# Side-chain substitutions in a minibinder against an Actinomyces israelii tetratricopeptide repeat protein

Target, the tetratricopeptide repeat protein: MFNSSHTKMAGCHVNAGWALGVLGRFEEALTEYREALDIYRKLPNVDQDRGDCLLRVGSVLYRDGRFEGARESYCKALEVYRRLKGAEGRQVVCLVNIGTVQVMLDRYAEALASWGEALEVYRRVGDGQEDQGDCLEEGMRELRDAMRSHEEDAR

Starting binder: MKEEYKELYEMVIAYLKEARKRGIKSPLKLKLIIRMAYIILQILFPPDDEEQKEKIKAMREVVKNAKYPKDLYKQIDNFIDLFNEFFLKNEEE

In silico complex, binder last:
């Protein structure tokens, strides 16, 4: 079922990419992540690893100011996670990142929609924690208020 | 604390710092980034006493009413400091 050697090799590239990203060596980090993605593309049953890697690529691109590339990578990660059972937390992470990139791209209505979807995914999953439920409902109201404020400022 | 929460927290803090580093001039853009940041951070680290709740509520009002980027950058710093404190408390658990 798994090729342990190839999975470990991809994992090494991911770890190198992360370390290079921490150091601010973005093109080197992207090279490592792309090597990992090339390996994952050839393996079965690594969709979560592939999604996680795409998410990290998006983050490096965002930090490097390459917002369209970041959006594309986050969207690819989101598509992977949507096909995975139990990956709703990762969907939330992707949607938050997409919304933030959309703000940087001056796509405010799309940003608010992405953030709204993130909170809706979070609400549907519900982890049963009382304090989080209260803050989630307040967050939904705050986001609706931000959408209204955006409409007023855009006029 | 779940690993996804830690990752989301770190990303939100990074977005606030990136906005400051880039010198964003749009009050609208800054407000949206800051407001989404504290929405997420409150969900991840719900305030559990009335003093914390009132402090966050007051900070939210300052952000909503700010007219100039410099006032919003001041609030970014305040939010980063506040939620770093919350993060450290929850990391011990």

All structures and binding effects below were computed, not measured.

## Candidate 1

The binder received p.Tyr38Arg, p.Ile39Lys and p.Lys64Asp. Tyr38 had hydrogen-bonded to target Glu142, Ile39 had rested against target Leu119, Gly139, Glu142 and Leu143, and Lys64 had formed salt bridges with target Glu142 and Asp145.

Per the model, binding fell sharply from the starting design, and no reliable complex emerged. Burying a charge at 39 and placing Asp64 near target acids were both plausible causes.

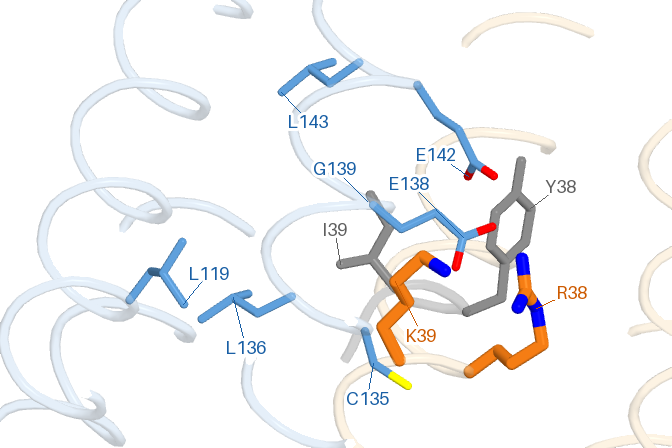
p.Ile39Lys and p.Tyr38Arg near target Leu119, Gly139, Glu142 and Leu143, with old side chains gray, new ones orange and target residues blue. Throughout, dashed lines are the polar contacts of just the one model drawn; only those that persist from model to model count as bonds in the text.

## Candidate 2

Next came p.Met36Asn and p.Lys64Arg. Met36 had touched target Trp115, and Lys64 had paired with target Glu142 and Asp145.

The predicted takeaway was that binding deteriorated. The binder repositioned, with Asn36 hydrogen-bonding to target Thr100 and Arg64 pairing with Glu138. A polar amide may have suited the greasy surroundings of Trp115 poorly.

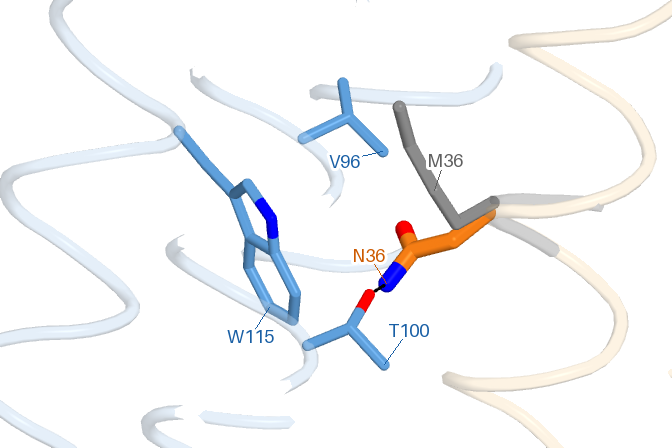
p.Met36Asn near target Val96, Thr100 and Trp115, with the old binder overlaid on the new pose.

## Candidate 3

This candidate combined p.Arg22Gln and p.Pro47Val. Arg22 had lain against target Phe67, while loop residue Pro47 had grazed Cys135.

Predicted affinity decreased. In an altered pose, Gln22 only brushed Phe67 and Val47 made no lasting contact. Arginine's reach may have mattered, or proline's stiffening of the loop.

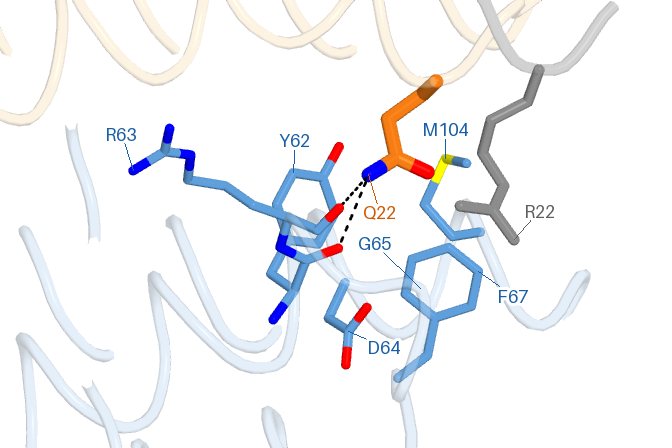
p.Arg22Gln near target Tyr62, Gly65 and Phe67.

## Candidate 4

The substitutions were p.Glu10Tyr and p.Phe86Leu, at helical positions that had not consistently touched the target.

The affinity prediction was an improvement, and the pair entered the working design. Neither new residue engaged the target, so contacts did not explain the gain.

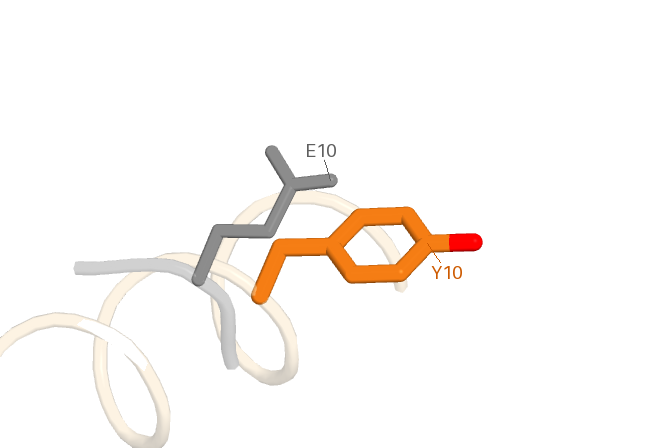
p.Glu10Tyr, with no target residue close enough to draw.

## Candidate 5

Here p.Met11Phe, p.Tyr15Phe and p.Ile39Lys came together. Met11 had touched target Val93, Val96 and Asn97. Tyr15 had met Tyr62 and Thr100 and hydrogen-bonded to Asn97, while Ile39 had covered Leu119, Gly139 and Glu142.

The binder was predicted to underperform the working design badly, with no credible docking. Charge at 39 was again a suspect, as was the lost Tyr15 hydroxyl.

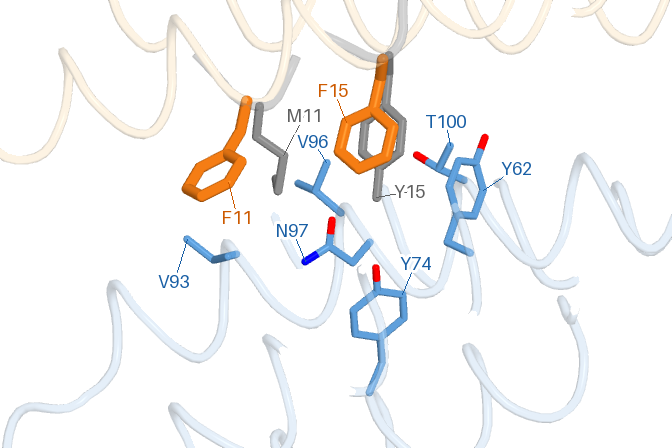
p.Met11Phe and p.Tyr15Phe near target Tyr62, Val93 and Asn97, overlaid on the earlier pose.

## Candidate 6

This set was p.Met11Phe, p.Glu18Met and p.Ile39Lys. Met11 had lain by target Val93, Val96 and Asn97, Glu18 had skimmed Tyr62, and Ile39 had sat by Leu119 and Gly139.

Modelling placed it far below the working design, without a dependable pose. Every failure to dock so far had included Lys39, suggesting that this site resisted burying a charge.

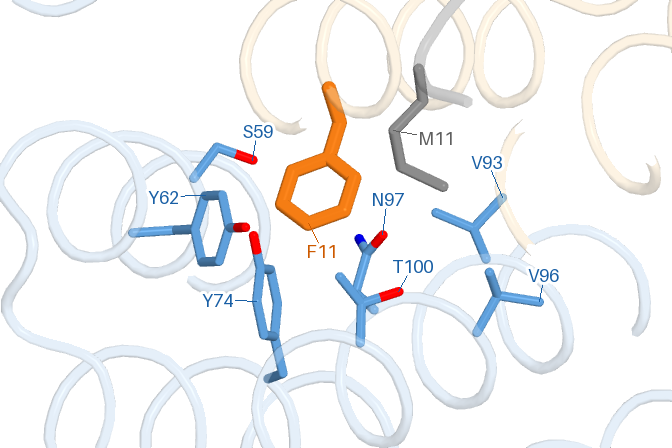
p.Met11Phe near target Tyr62, Val93, Val96 and Asn97.

## Candidate 7

The binder took p.Tyr15Phe and p.Arg22Asn. Tyr15 had hydrogen-bonded to target Asn97, and Arg22 to the backbone of Tyr62 while leaning on Phe67.

Modelled binding moved steeply downward. The binder settled differently: Phe15 still touched Tyr62 and Asn97, but Asn22 merely grazed Arg63. Both hydrogen bonds were gone, which probably loosened the first helix.

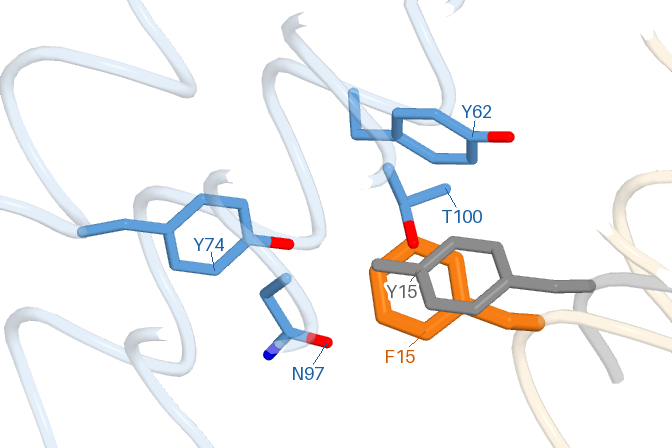
p.Tyr15Phe near target Tyr62, Asn97 and Thr100.

## Candidate 8

The substitutions were p.Tyr15His, p.Ile40Thr and p.Arg60Ser. Tyr15 had engaged target Tyr62, Asn97 and Thr100, Ile40 had brushed Val96 and Leu119, and Arg60 had paired with Glu138.

The model's verdict was weaker binding. His15 kept the Asn97 hydrogen bond, Thr40 only skimmed Val96, and Ser60 lost the salt bridge. That loss, or the reduced nonpolar surface at 15 and 40, could have been responsible.

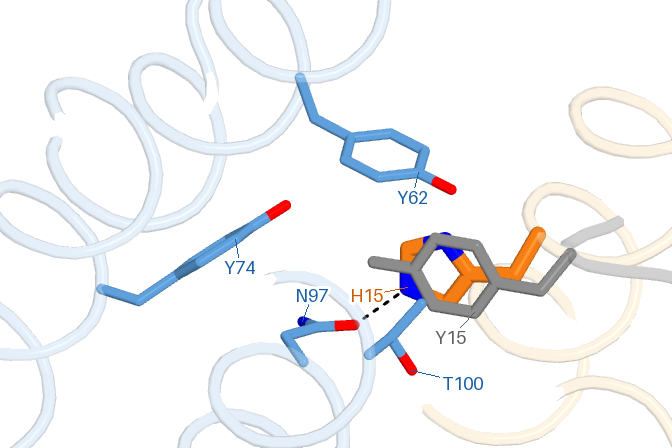
p.Tyr15His near target Tyr62, Asn97 and Thr100.

## Candidate 9

This candidate carried p.Tyr15Phe, p.Arg22Gln and p.Ile39Gln. Tyr15 and Arg22 had hydrogen-bonded to target Asn97 and the Tyr62 backbone, respectively, and Ile39 had touched Leu119 and Gly139.

Computed affinity dropped far below the working design's, and no trustworthy complex formed. Disturbing anchors on both contact helices was probably too much.

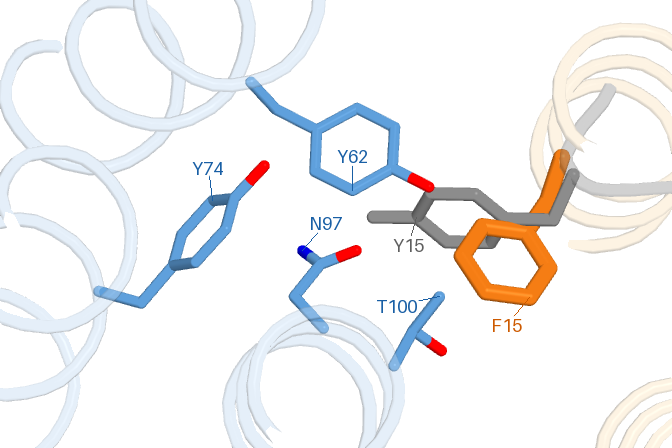
p.Tyr15Phe near target Tyr62, Asn97 and Thr100, overlaid on the earlier pose.

## Candidate 10

Next were p.Glu4Ile and p.Ile43Tyr. Glu4 had touched target Gly89, and Ile43 had nestled among Tyr122, Cys135 and Leu136.

The affinity forecast was a decline. Ile4 added contacts with target Arg90 and Val93, while Tyr43 gained Gln132 but lost Cys135 and Leu136. Its hydroxyl may have fitted this largely nonpolar site badly.

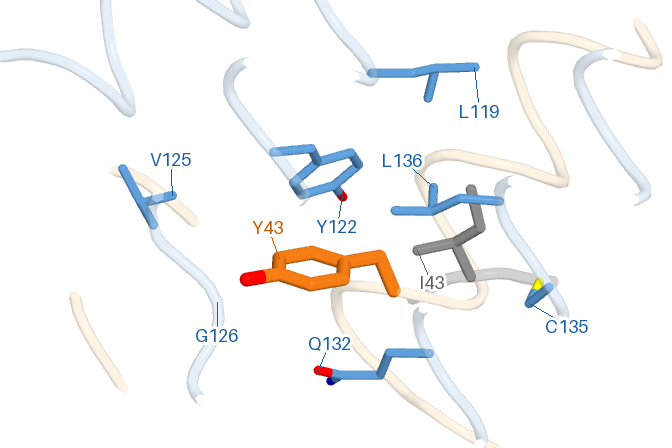
p.Ile43Tyr near target Tyr122, Gln132, Cys135 and Leu136.

## Candidate 11

The binder received p.Arg22Ile, p.Met36Lys and p.Ile39Tyr. Arg22 had engaged target Tyr62 and Phe67, Met36 had met Trp115, and Ile39 had covered Leu119 and Gly139.

It was predicted to trail the working design by a wide margin, with no convincing placement. A buried charge at 36, crowding at 39 and the loss of Arg22 were all possible reasons.

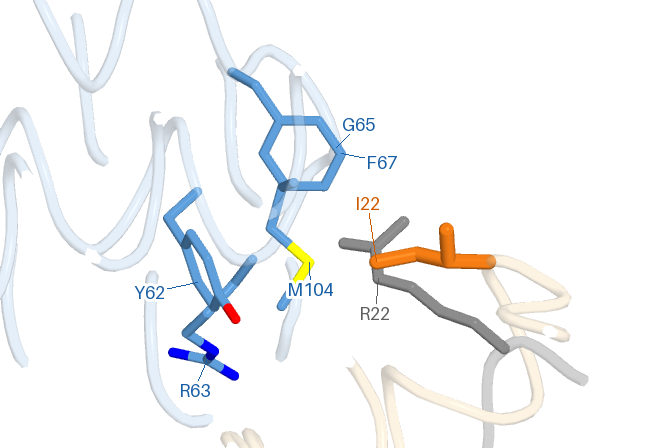
p.Arg22Ile near target Tyr62, Gly65 and Phe67.

## Candidate 12

This set was p.Glu18Met, p.Met36Leu and p.Ile43Phe. Glu18 had skimmed target Tyr62, Met36 had touched Trp115, and Ile43 had met Tyr122, Cys135 and Leu136.

Modelling placed it above the working design, and all three were kept. In an adjusted pose, Met18 spread across target Tyr62, Arg63, Phe67 and Met104, and Leu36 reached Trp115, Gly139 and Leu143. Phe43 lay against Tyr122 and Leu136, its backbone hydrogen-bonding to Gln132. Fuller hydrophobic packing likely helped, though no substitution could be credited alone.

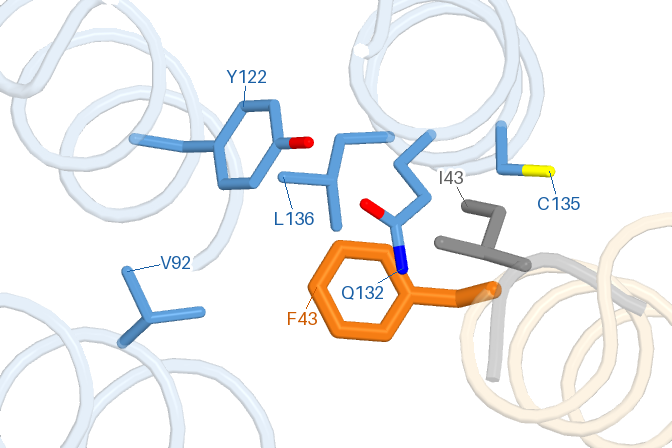
p.Ile43Phe near target Tyr122, Gln132 and Leu136, with the old binder overlaid on the new pose.

## Candidate 13

The substitutions were p.Glu4Ala, p.Leu36Glu and p.Phe43Leu. Glu4 had touched target Gly89 and Arg90, Leu36 had met Trp115, Gly139 and Leu143, and Phe43 had engaged Tyr122, Gln132 and Leu136.

Per the model, binding fell a long way. The binder moved, leaving Ala4 scarcely in contact and Leu43 touching only Gln132. Glu36 hydrogen-bonded to target Thr100, as Asn36 had, which apparently could not replace nonpolar packing.

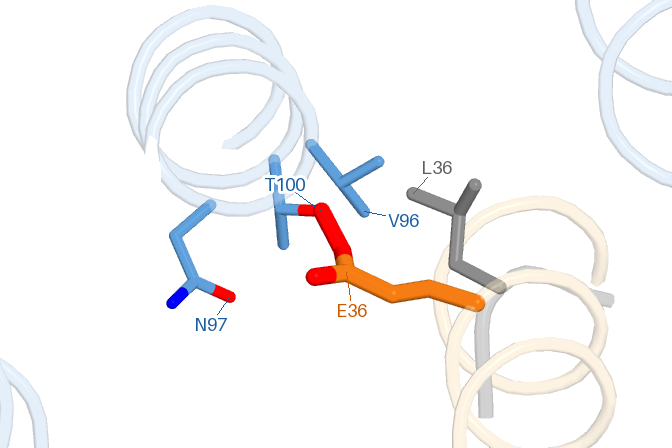
p.Leu36Glu near target Val96, Asn97 and Thr100, with the old binder overlaid on the new pose.

## Candidate 14

Here came p.Glu4Thr, p.Ile33Met and p.Arg60Lys. Glu4 had touched target Gly89 and Arg90, Ile33 had brushed Val103 and Met104, and Arg60 had paired with Glu138.

The predicted takeaway was that binding held steady, so the working design stayed. Thr4 kept both contacts, Met33 settled against Met104, and Lys60 only grazed Glu138. Small gains and losses may have cancelled.

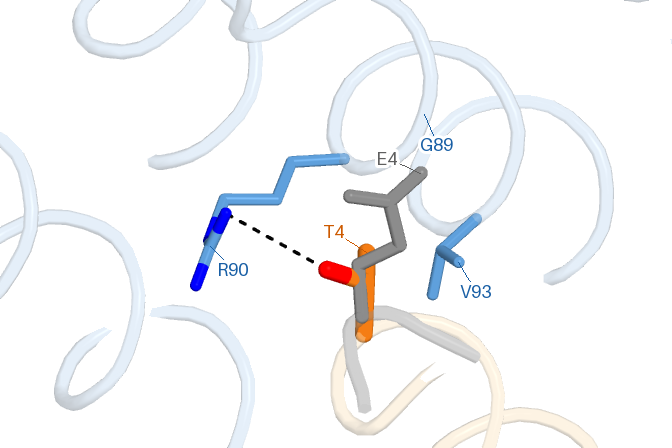
p.Glu4Thr near target Gly89, Arg90 and Val93.

## Candidate 15

This candidate combined p.Met11Phe, p.Leu28Lys and p.Val62Ala. Met11 had touched target Ser59 and Tyr62, while the binder's Leu28 and Val62 had lacked persistent contacts.

Predicted affinity increased, and this became the working design. Phe11 fitted among target Tyr62, Tyr74, Asn97, Thr100 and Val101. Lys28 hydrogen-bonded to Ser149 and formed a salt bridge with Asp153, while Ala62 stayed off the interface. Aromatic packing and the new charge pair were both plausible contributors. Phe11's earlier failures had both included Lys39, which strengthened the case against that lysine.

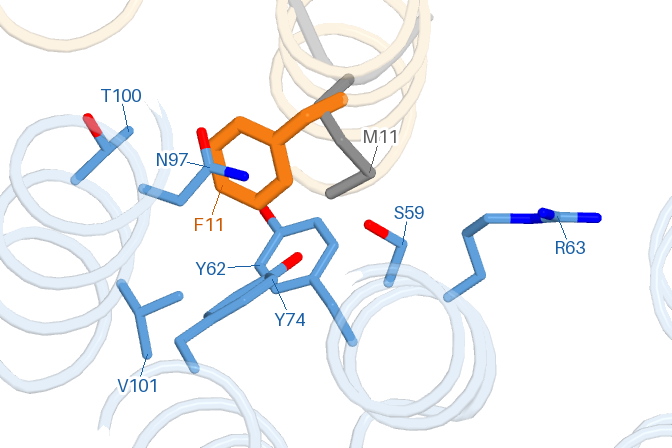
p.Met11Phe near target Tyr62, Tyr74, Asn97, Thr100 and Val101.

## Candidate 16

The binder took p.Glu7Lys, p.Ile39Asp and p.Phe43Tyr. Glu7 had paired with target Arg56, Ile39 had lain among Trp115, Cys135, Glu138 and Gly139, and Phe43 had touched Tyr122, Gln132, Cys135 and Leu136.

The affinity prediction was a severe decline, with no reliable docking. Lys7 facing Arg56 and Asp39 beside Glu138 would both be expected to cause repulsion, and Tyr43 had already featured in a setback.

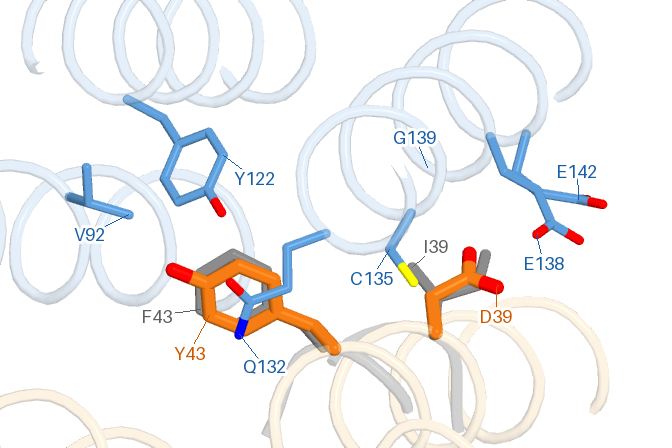
p.Phe43Tyr and p.Ile39Asp near target Tyr122, Cys135 and Glu138, overlaid on the earlier pose.

## Candidate 17

The substitutions were p.Met59Asn and p.Lys64Asp, in the binder's third helix. Neither old residue was regularly touching the target by then.

The binder was predicted to match the working design, which was retained. Neither new residue made stable contact. Asp64 was probably tolerated because the original Lys64 salt bridges had already disappeared.

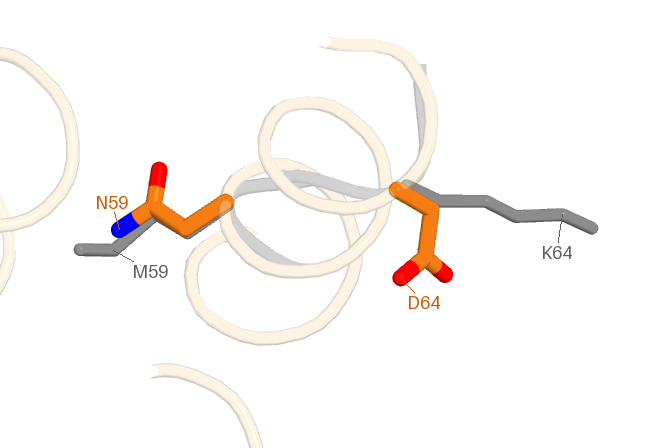
p.Met59Asn and p.Lys64Asp, with no target residue close enough to draw.

## What the predictions favored

Candidate 15 was the best overall, with a confidently modelled interface and predicted binding far above the start. It carried p.Glu10Tyr, p.Met11Phe, p.Glu18Met, p.Leu28Lys, p.Met36Leu, p.Ile43Phe, p.Val62Ala and p.Phe86Leu.

Final binder: MKEEYKELYYFVIAYLKMARKRGIKSPKKLKLIIRLAYIILQFLFPPDDEEQKEKIKAMREAVKNAKYPKDLYKQIDNFIDLFNELFLKNEEE

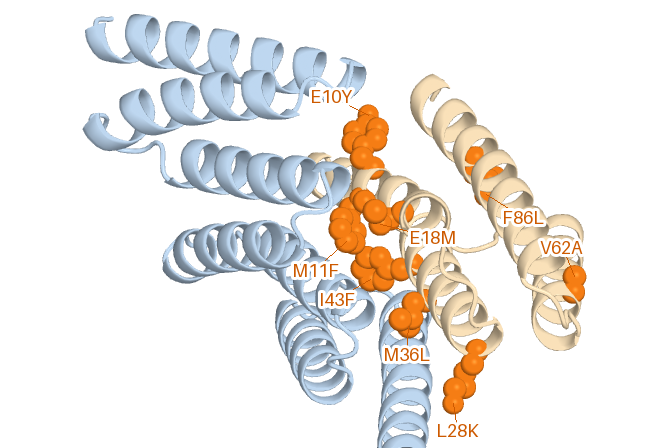
The final complex, with the target pale blue, the binder pale orange and side chains that differ from the start as orange spheres.

Substitutions always came in groups, so preferences at single positions remained inferences. On the binder's first helix, the predictions favored aromatic Phe11 and Tyr15 and nonpolar Met18 around target Tyr62, Thr100 and Met104, with the long Arg22 reaching Phe67. On the second, they favored aliphatic Leu36 and Ile39 against target Trp115 and Gly139, and the hydroxyl-free ring of Phe43 by Tyr122 and Leu136. Complementary charges bordered this core, including binder Glu7 with target Arg56, Lys28 with Asp153, and Arg60 with Glu138.

The predictions argued against polar or charged side chains at 36, tyrosine at 43, and replacing Tyr15 or Arg22. Above all, they favored keeping Ile39: every candidate with lysine, glutamine, tyrosine or aspartate there lost a credible modelled complex.